The target is a protein kinase domain-containing protein from Glomeromycetes.

Target sequence: MQNEIKIYKVLTNIQGKYIPKLVCYGHYEGGMSFIIGTTLVGTTLGDHITEQQKTKAIEALKAIHDHGVLHNDVRKENILINDNGNVHIIDFGMASLEDLKKKRKSFNRELLELSRLLDYYTM

Starting minibinder: MKLKPELRRKRGYYVLDLRLVNESKGEAFLLKVRMKEKNEEKVKRKAENIVRALRKQIEKDPNVPFLSLYELTGEVLN

This is the structural model for those sequences.
């Protein structure tokens, strides 16, 4: 059993839109290994992004948060920009389900962290 | 379809990233294999076996993007 699979299932309504689609998963060698397969749309942040791409990335994280999920690993490598300007947030290996009311500061801090990261790439 | 493997060490486990790219269709997929095995040589050997098995499956059907776990666990070592 893998936490990342639980997170993808919680986020089913936004798969393909703001996060990759989950396409397969399972145990390997009687549980000695675990496999997760997803789509991968776009490439990590380049030298700069547009304000629209920044807005889309914030929108994606807000959608994740609206499902009670903290990402817990916000970094440039986990943000994919595709050719049409859409954004996927990837890698939920550190993600956690949290109570929005009890952890509001944590959710807000994560949004601020993403905004600061993206400001570095915005011209 | 092209397969780009990368074995990464994480804190307490190894992850084999298998990036599958189909340039003619503009599609890409990521298979992540998390391994509980801590012996680096056993991990490398297992990773090589998985890559070999996946390359064979891509040769049979280059448009199949993913494999089920049980196809990888039981059959990829042979």

All structures and outcomes here are computed rather than measured, so every statement about binding is a prediction drawn from a modeled interface.

## Candidate 1: A28V and E37P

Together, A28V and E37P are predicted to be damaging. On the binder's third strand, V28 keeps alanine's backbone hydrogen bond and packing with target L40. In the loop after that strand, P37 loses a marginal contact with target M32, and neighboring K36 loses its hold on target G31 and M32. Proline may distort the loop, although neither change is tested alone.

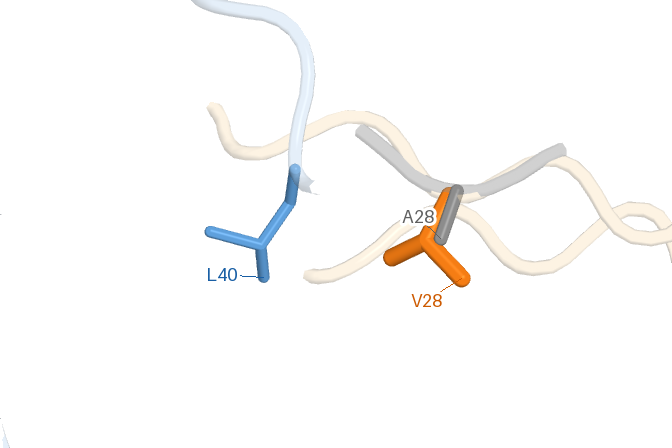
A28V beside target L40, with the old side chain in gray, the new one in orange and target residues in blue. The close-ups each come from a single predicted structure, whose polar contacts are dashed; the text goes by what most predictions agree on, which may be fewer bonds.

## Candidate 2: A28S and R34I

With A28S and R34I, the design outperforms the starting sequence in silico. S28 meets target L40 as alanine does. Further along the third strand, I34 retains arginine's backbone hydrogen bond to target F34 and adds packing against target F34 and I36, while binder K32 and L72 stop packing on target I36 and Y28, respectively. A branched hydrocarbon plausibly suits this nonpolar patch, but the credit belongs to the pair. Both changes are carried forward into the incumbent, the best design so far.

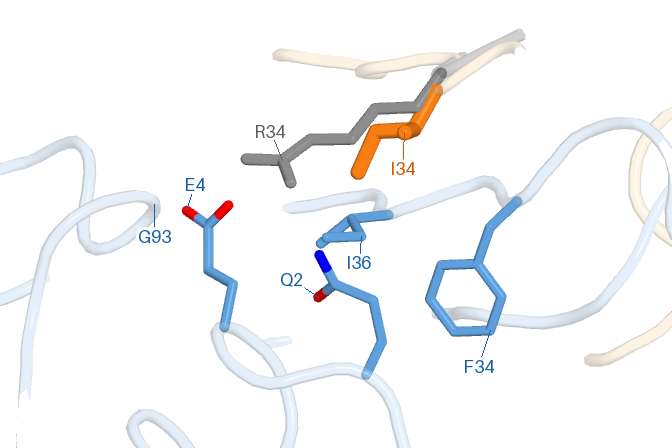
R34I with target Q2, E4, F34, I36 and G93.

## Candidate 3: F29Y

F29Y is predicted to be tolerated, with no clear gain. Either ring packs from the third strand against target T39, and the added hydroxyl finds no hydrogen-bond partner on the target. The incumbent keeps F29.

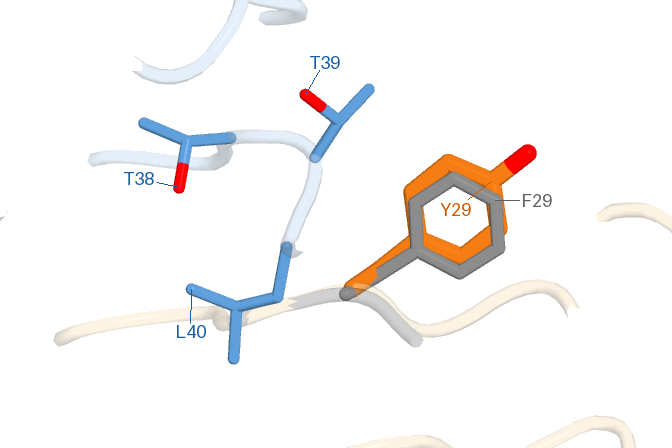
F29Y with target T38, T39 and L40.

## Candidate 4: I34E

I34E is expected to hurt. Glutamate preserves the backbone bond and packing with target F34 and reaches target M1, but gives up target I36. A carboxylate is costly to strip of water, so it probably fits this hydrophobic patch poorly. I34 stays.

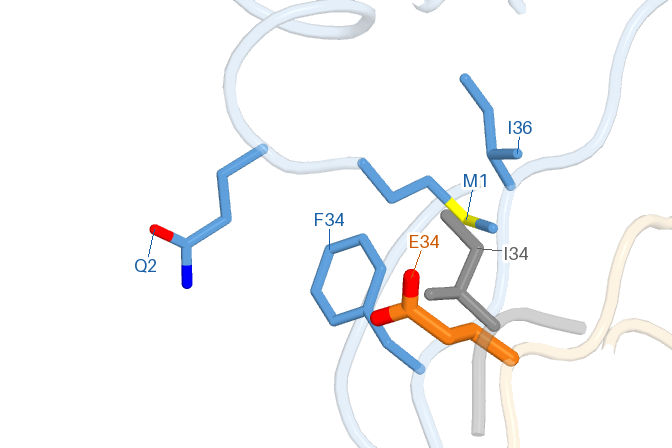
I34E with target M1, Q2, F34 and I36.

## Candidate 5: K46R

K46R performs on a par with the incumbent in silico and is not adopted. From the binder's first helix, arginine maintains the salt bridge to target E29 but loses lysine's packing there and its hydrogen bond to target S33. Elsewhere, binder E75 gains a hydrogen bond to target Y25.

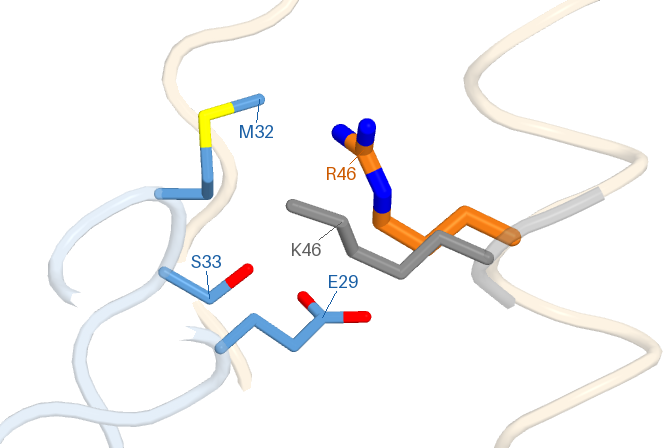
K46R with target E29, M32 and S33.

## Candidate 6: L31E and I34L

The combination of L31E and I34L underperforms the incumbent in silico. E31 still lies against target I35, placing a charge beside a hydrocarbon. L34 keeps its backbone bond but packs only on target I36, no longer on F34. Either change to the third strand could be responsible, and new hydrogen bonds from binder E75 to target Y25 do not make up the deficit.

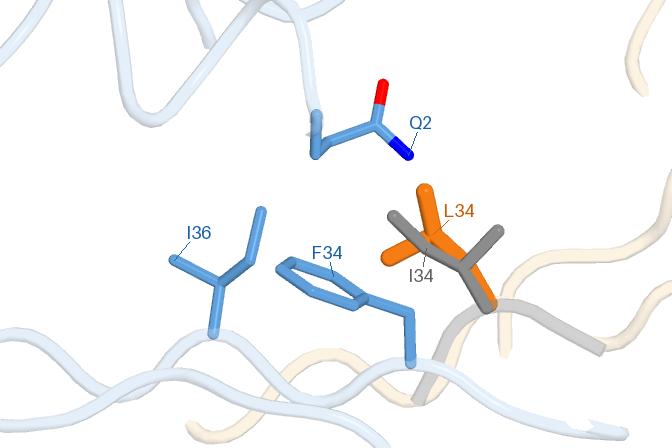
I34L with target Q2, F34 and I36.

## Candidate 7: K46L

K46L is predicted to be tolerated. Leucine forfeits the salt bridge and packing with target E29, and only grazes target S33 where lysine forms a hydrogen bond. These polar contacts therefore seem to contribute little in this pose. With nothing gained, K46 remains.

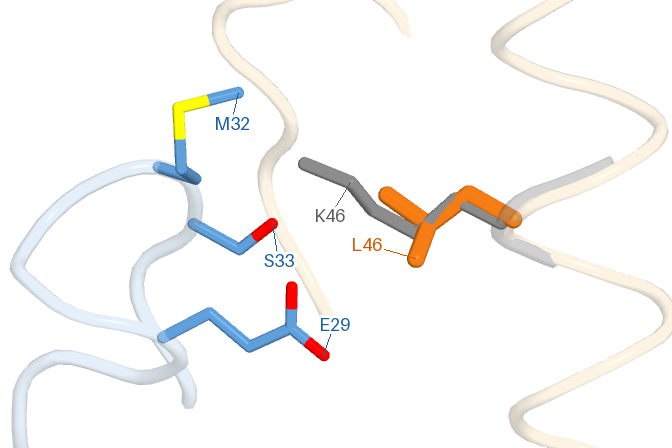
K46L with target E29, M32 and S33.

## Candidate 8: L30V and E37I

Introducing L30V and E37I is expected to hurt. On the third strand, V30 preserves the backbone bond to target T38 and packing on target L40. Loop residue I37 loses the faint contact with target M32, and binder I34 slips off target I36. That lost packing may matter, but cannot be assigned to either change.

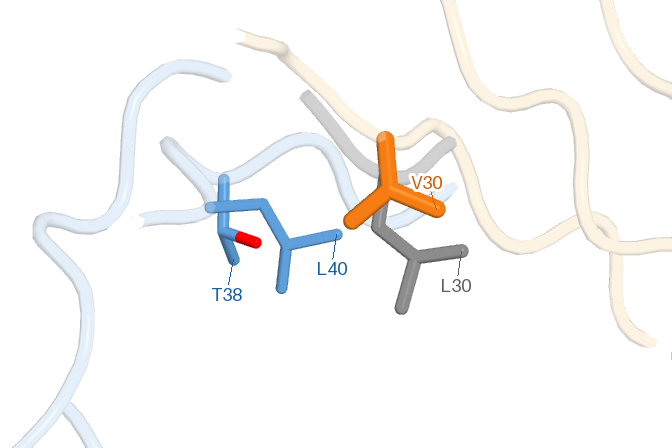
L30V with target T38 and L40.

## Candidate 9: S28T and L77F

S28T with L77F is predicted to be neutral. Threonine reproduces serine's contacts with target L40. At the end of the second helix, F77 packs on target C24, whereas leucine only brushes target Y25. The added contact brings no evident net benefit, and the incumbent stands.

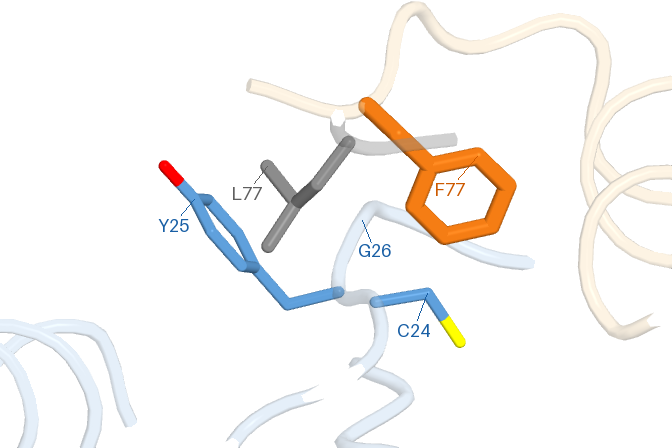
L77F with target C24, Y25 and G26, the old binder overlaid on the new pose.

## Candidate 10: F66A and L77S

The pair F66A and L77S matches the incumbent in silico. A66 gives up the ring's packing on target V23, and S77 trades a glancing contact with target Y25 for one with C24. Neither large side chain on the second helix appears essential in this pose, though both are retained.

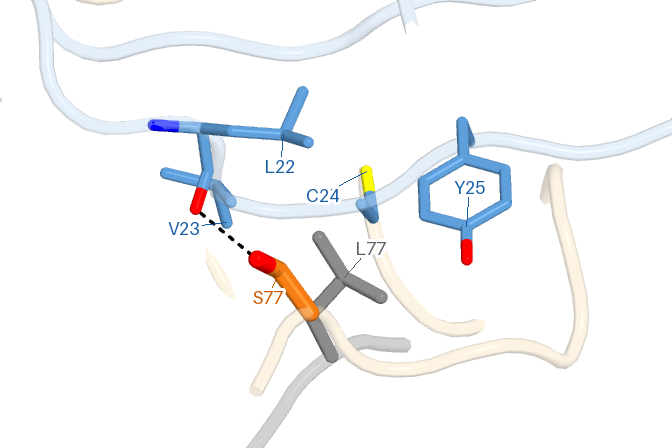
L77S with target L22, V23, C24 and Y25.

## Candidate 11: D17Y

D17Y is predicted to be strongly advantageous. On the binder's second strand, aspartate has no stable target contact, whereas tyrosine hydrogen-bonds to target D91. A longer, neutral donor suits that carboxylate, which another acid would tend to repel. The pose also shifts: binder Y70 gains a hydrogen bond to target Y28, and binder L77 packs on target Y28 and E29. The gain may thus reflect a better-seated second helix as well as the direct bond. Y17 joins the incumbent.

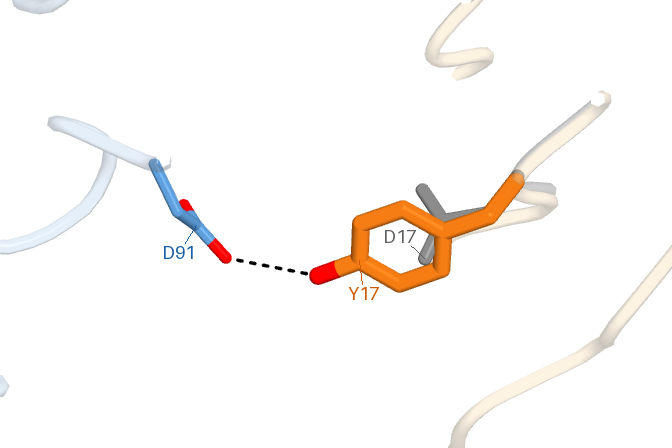
D17Y beside target D91.

## Candidate 12: Y70L

Y70L underperforms the new incumbent in silico. From the second helix, tyrosine packs on target C24, Y25, Y28 and I35, and hydrogen-bonds to Y28 and to the backbone of Y25 and G26. Leucine retains only the packing on C24 and I35, suggesting that the site rewards a broad ring with a polar tip. Binder K10 also comes near the like-charged target R75. Y70 is kept.

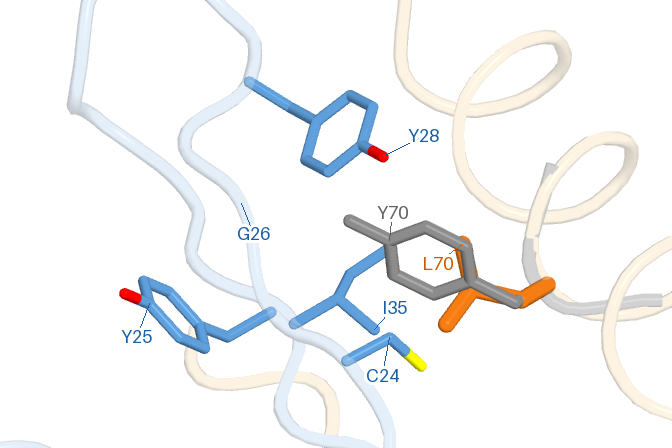
Y70L with target C24, Y25, G26, Y28 and I35.

## Candidate 13: K46L and F66W

Combining K46L and F66W is predicted to be damaging. L46 exchanges the salt bridge to target E29 for slight contact with E29 and M32. W66 packs only on target V23, whereas phenylalanine now also covers C24 and G37. The pose shifts, and despite new contacts to target Y25 and Y28, binder I34, K36 and L67 lose packing on target F34, M32 and C24, respectively. Tryptophan's bulk is a plausible cause, but K46L is known to be tolerated only in the earlier pose.

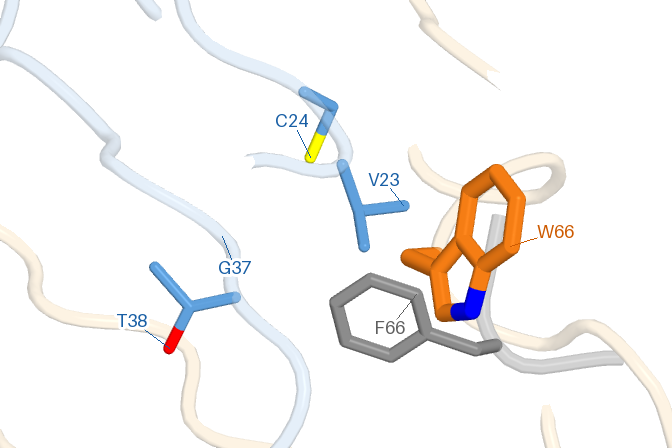
F66W with target V23, C24, G37 and T38.

## Candidate 14: L31I and L67F

L31I with L67F is expected to hurt substantially. Like leucine, I31 merely skims target I35, I36 and G37. On the second helix, F67 loses leucine's packing on target C24. Binder Y70 also loses its bond to target Y28, and binder L77 moves from target Y28 and E29 to Y25. The larger ring may unseat the helix, although L31I could contribute.

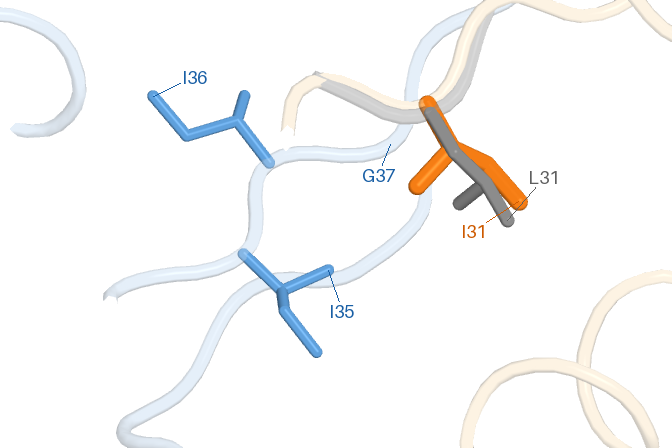
L31I with target I35, I36 and G37.

## Candidate 15: K36R

K36R is predicted to be tolerated but offers no advantage. In this binder loop, arginine keeps the backbone bond to target M32 while losing lysine's packing on it and the hydrogen bond to the target G31 backbone. Binder K10 again approaches target R75. The lysine's side-chain contacts seem dispensable, and the incumbent is unchanged.

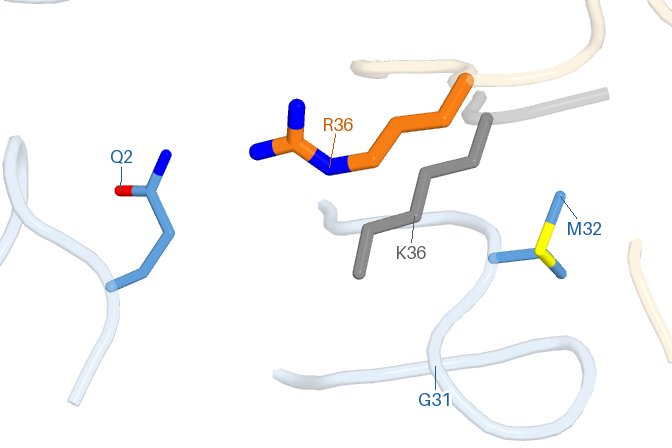
K36R with target Q2, G31 and M32.

## Candidate 16: N63D

N63D underperforms the incumbent by a wide margin in silico. Neither residue at this loop position has a stable target contact, so direct interactions do not explain the result. Although binder I50 gains packing on target Y28, binder Y70 loses its bond to that residue, and binder L77 leaves target Y28 and E29. The new charge may disturb the placement of the nearby second helix.

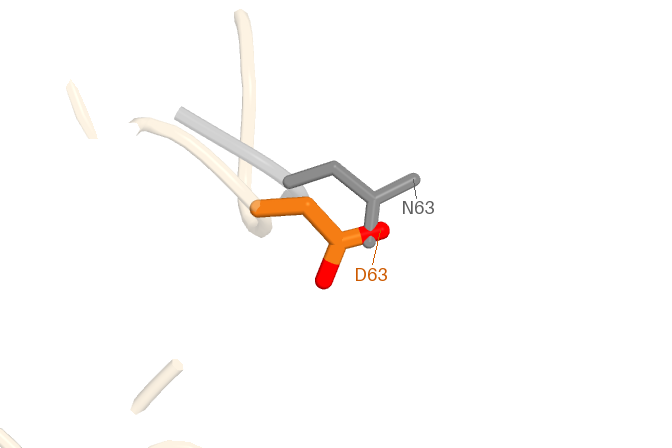
N63D, with no target residue near enough to be drawn.

## Candidate 17: S28R and I34L

S28R and I34L together are predicted to be severely damaging. R28 keeps serine's contacts with target L40, and L34 keeps those with target F34 while adding packing on I36. The pose nevertheless shifts, breaking the bond from binder Y17 to target D91, the packing of binder L67 on target C24, and the bond from binder Y70 to the target Y25 backbone. These distant losses probably account for the decline, but which change triggers them is unresolved.

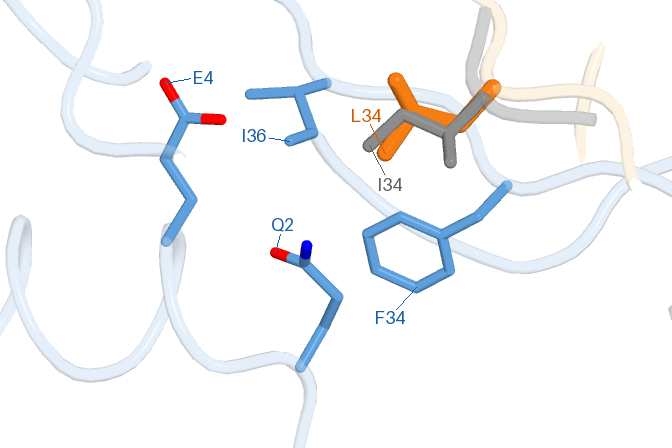
I34L with target Q2, E4, F34 and I36.

## Final design and target preferences

The best design is candidate 11, which carries D17Y, A28S and R34I. It far outperforms the starting sequence in silico, and its interface is predicted with confidence.

Final minibinder: MKLKPELRRKRGYYVLYLRLVNESKGESFLLKVIMKEKNEEKVKRKAENIVRALRKQIEKDPNVPFLSLYELTGEVLN

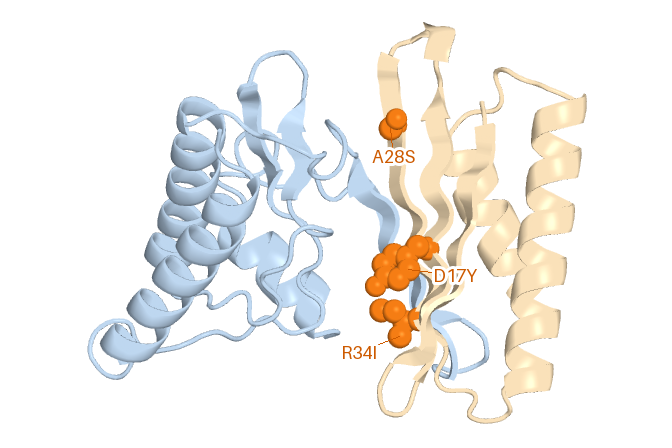
The final complex, with the target in pale blue, the binder in pale orange and side chains that differ from the start as orange spheres.

The predictions favor a binder strand paired along the target's exposed strand edge, with binder positions 28, 30, 32, 34 and 36 bonding through their backbones to target L40, T38, I36, F34 and M32. Along it, they favor serine or threonine at 28, an aromatic ring at 29 and isoleucine at 34. Binder K32 forms salt bridges to target E4 and D91, although it is never varied.

The largest predicted gain comes from tyrosine at binder position 17, facing target D91. The second helix supplies the other main contact surface, where Y70 combines packing with hydrogen bonds around target Y25 and Y28, flanked by nonpolar F66, L67 and L77. The side chains at binder positions 36 and 46 appear more permissive.

The predictions argue against acidic residues at binder positions 17, 34 and 63, and against leucine in place of Y70. Larger rings at 66 or 67, arginine at 28, leucine at 34, valine at 28 or 30, and replacements at 31 or 37 also warrant caution, although each appears only within a damaging pair.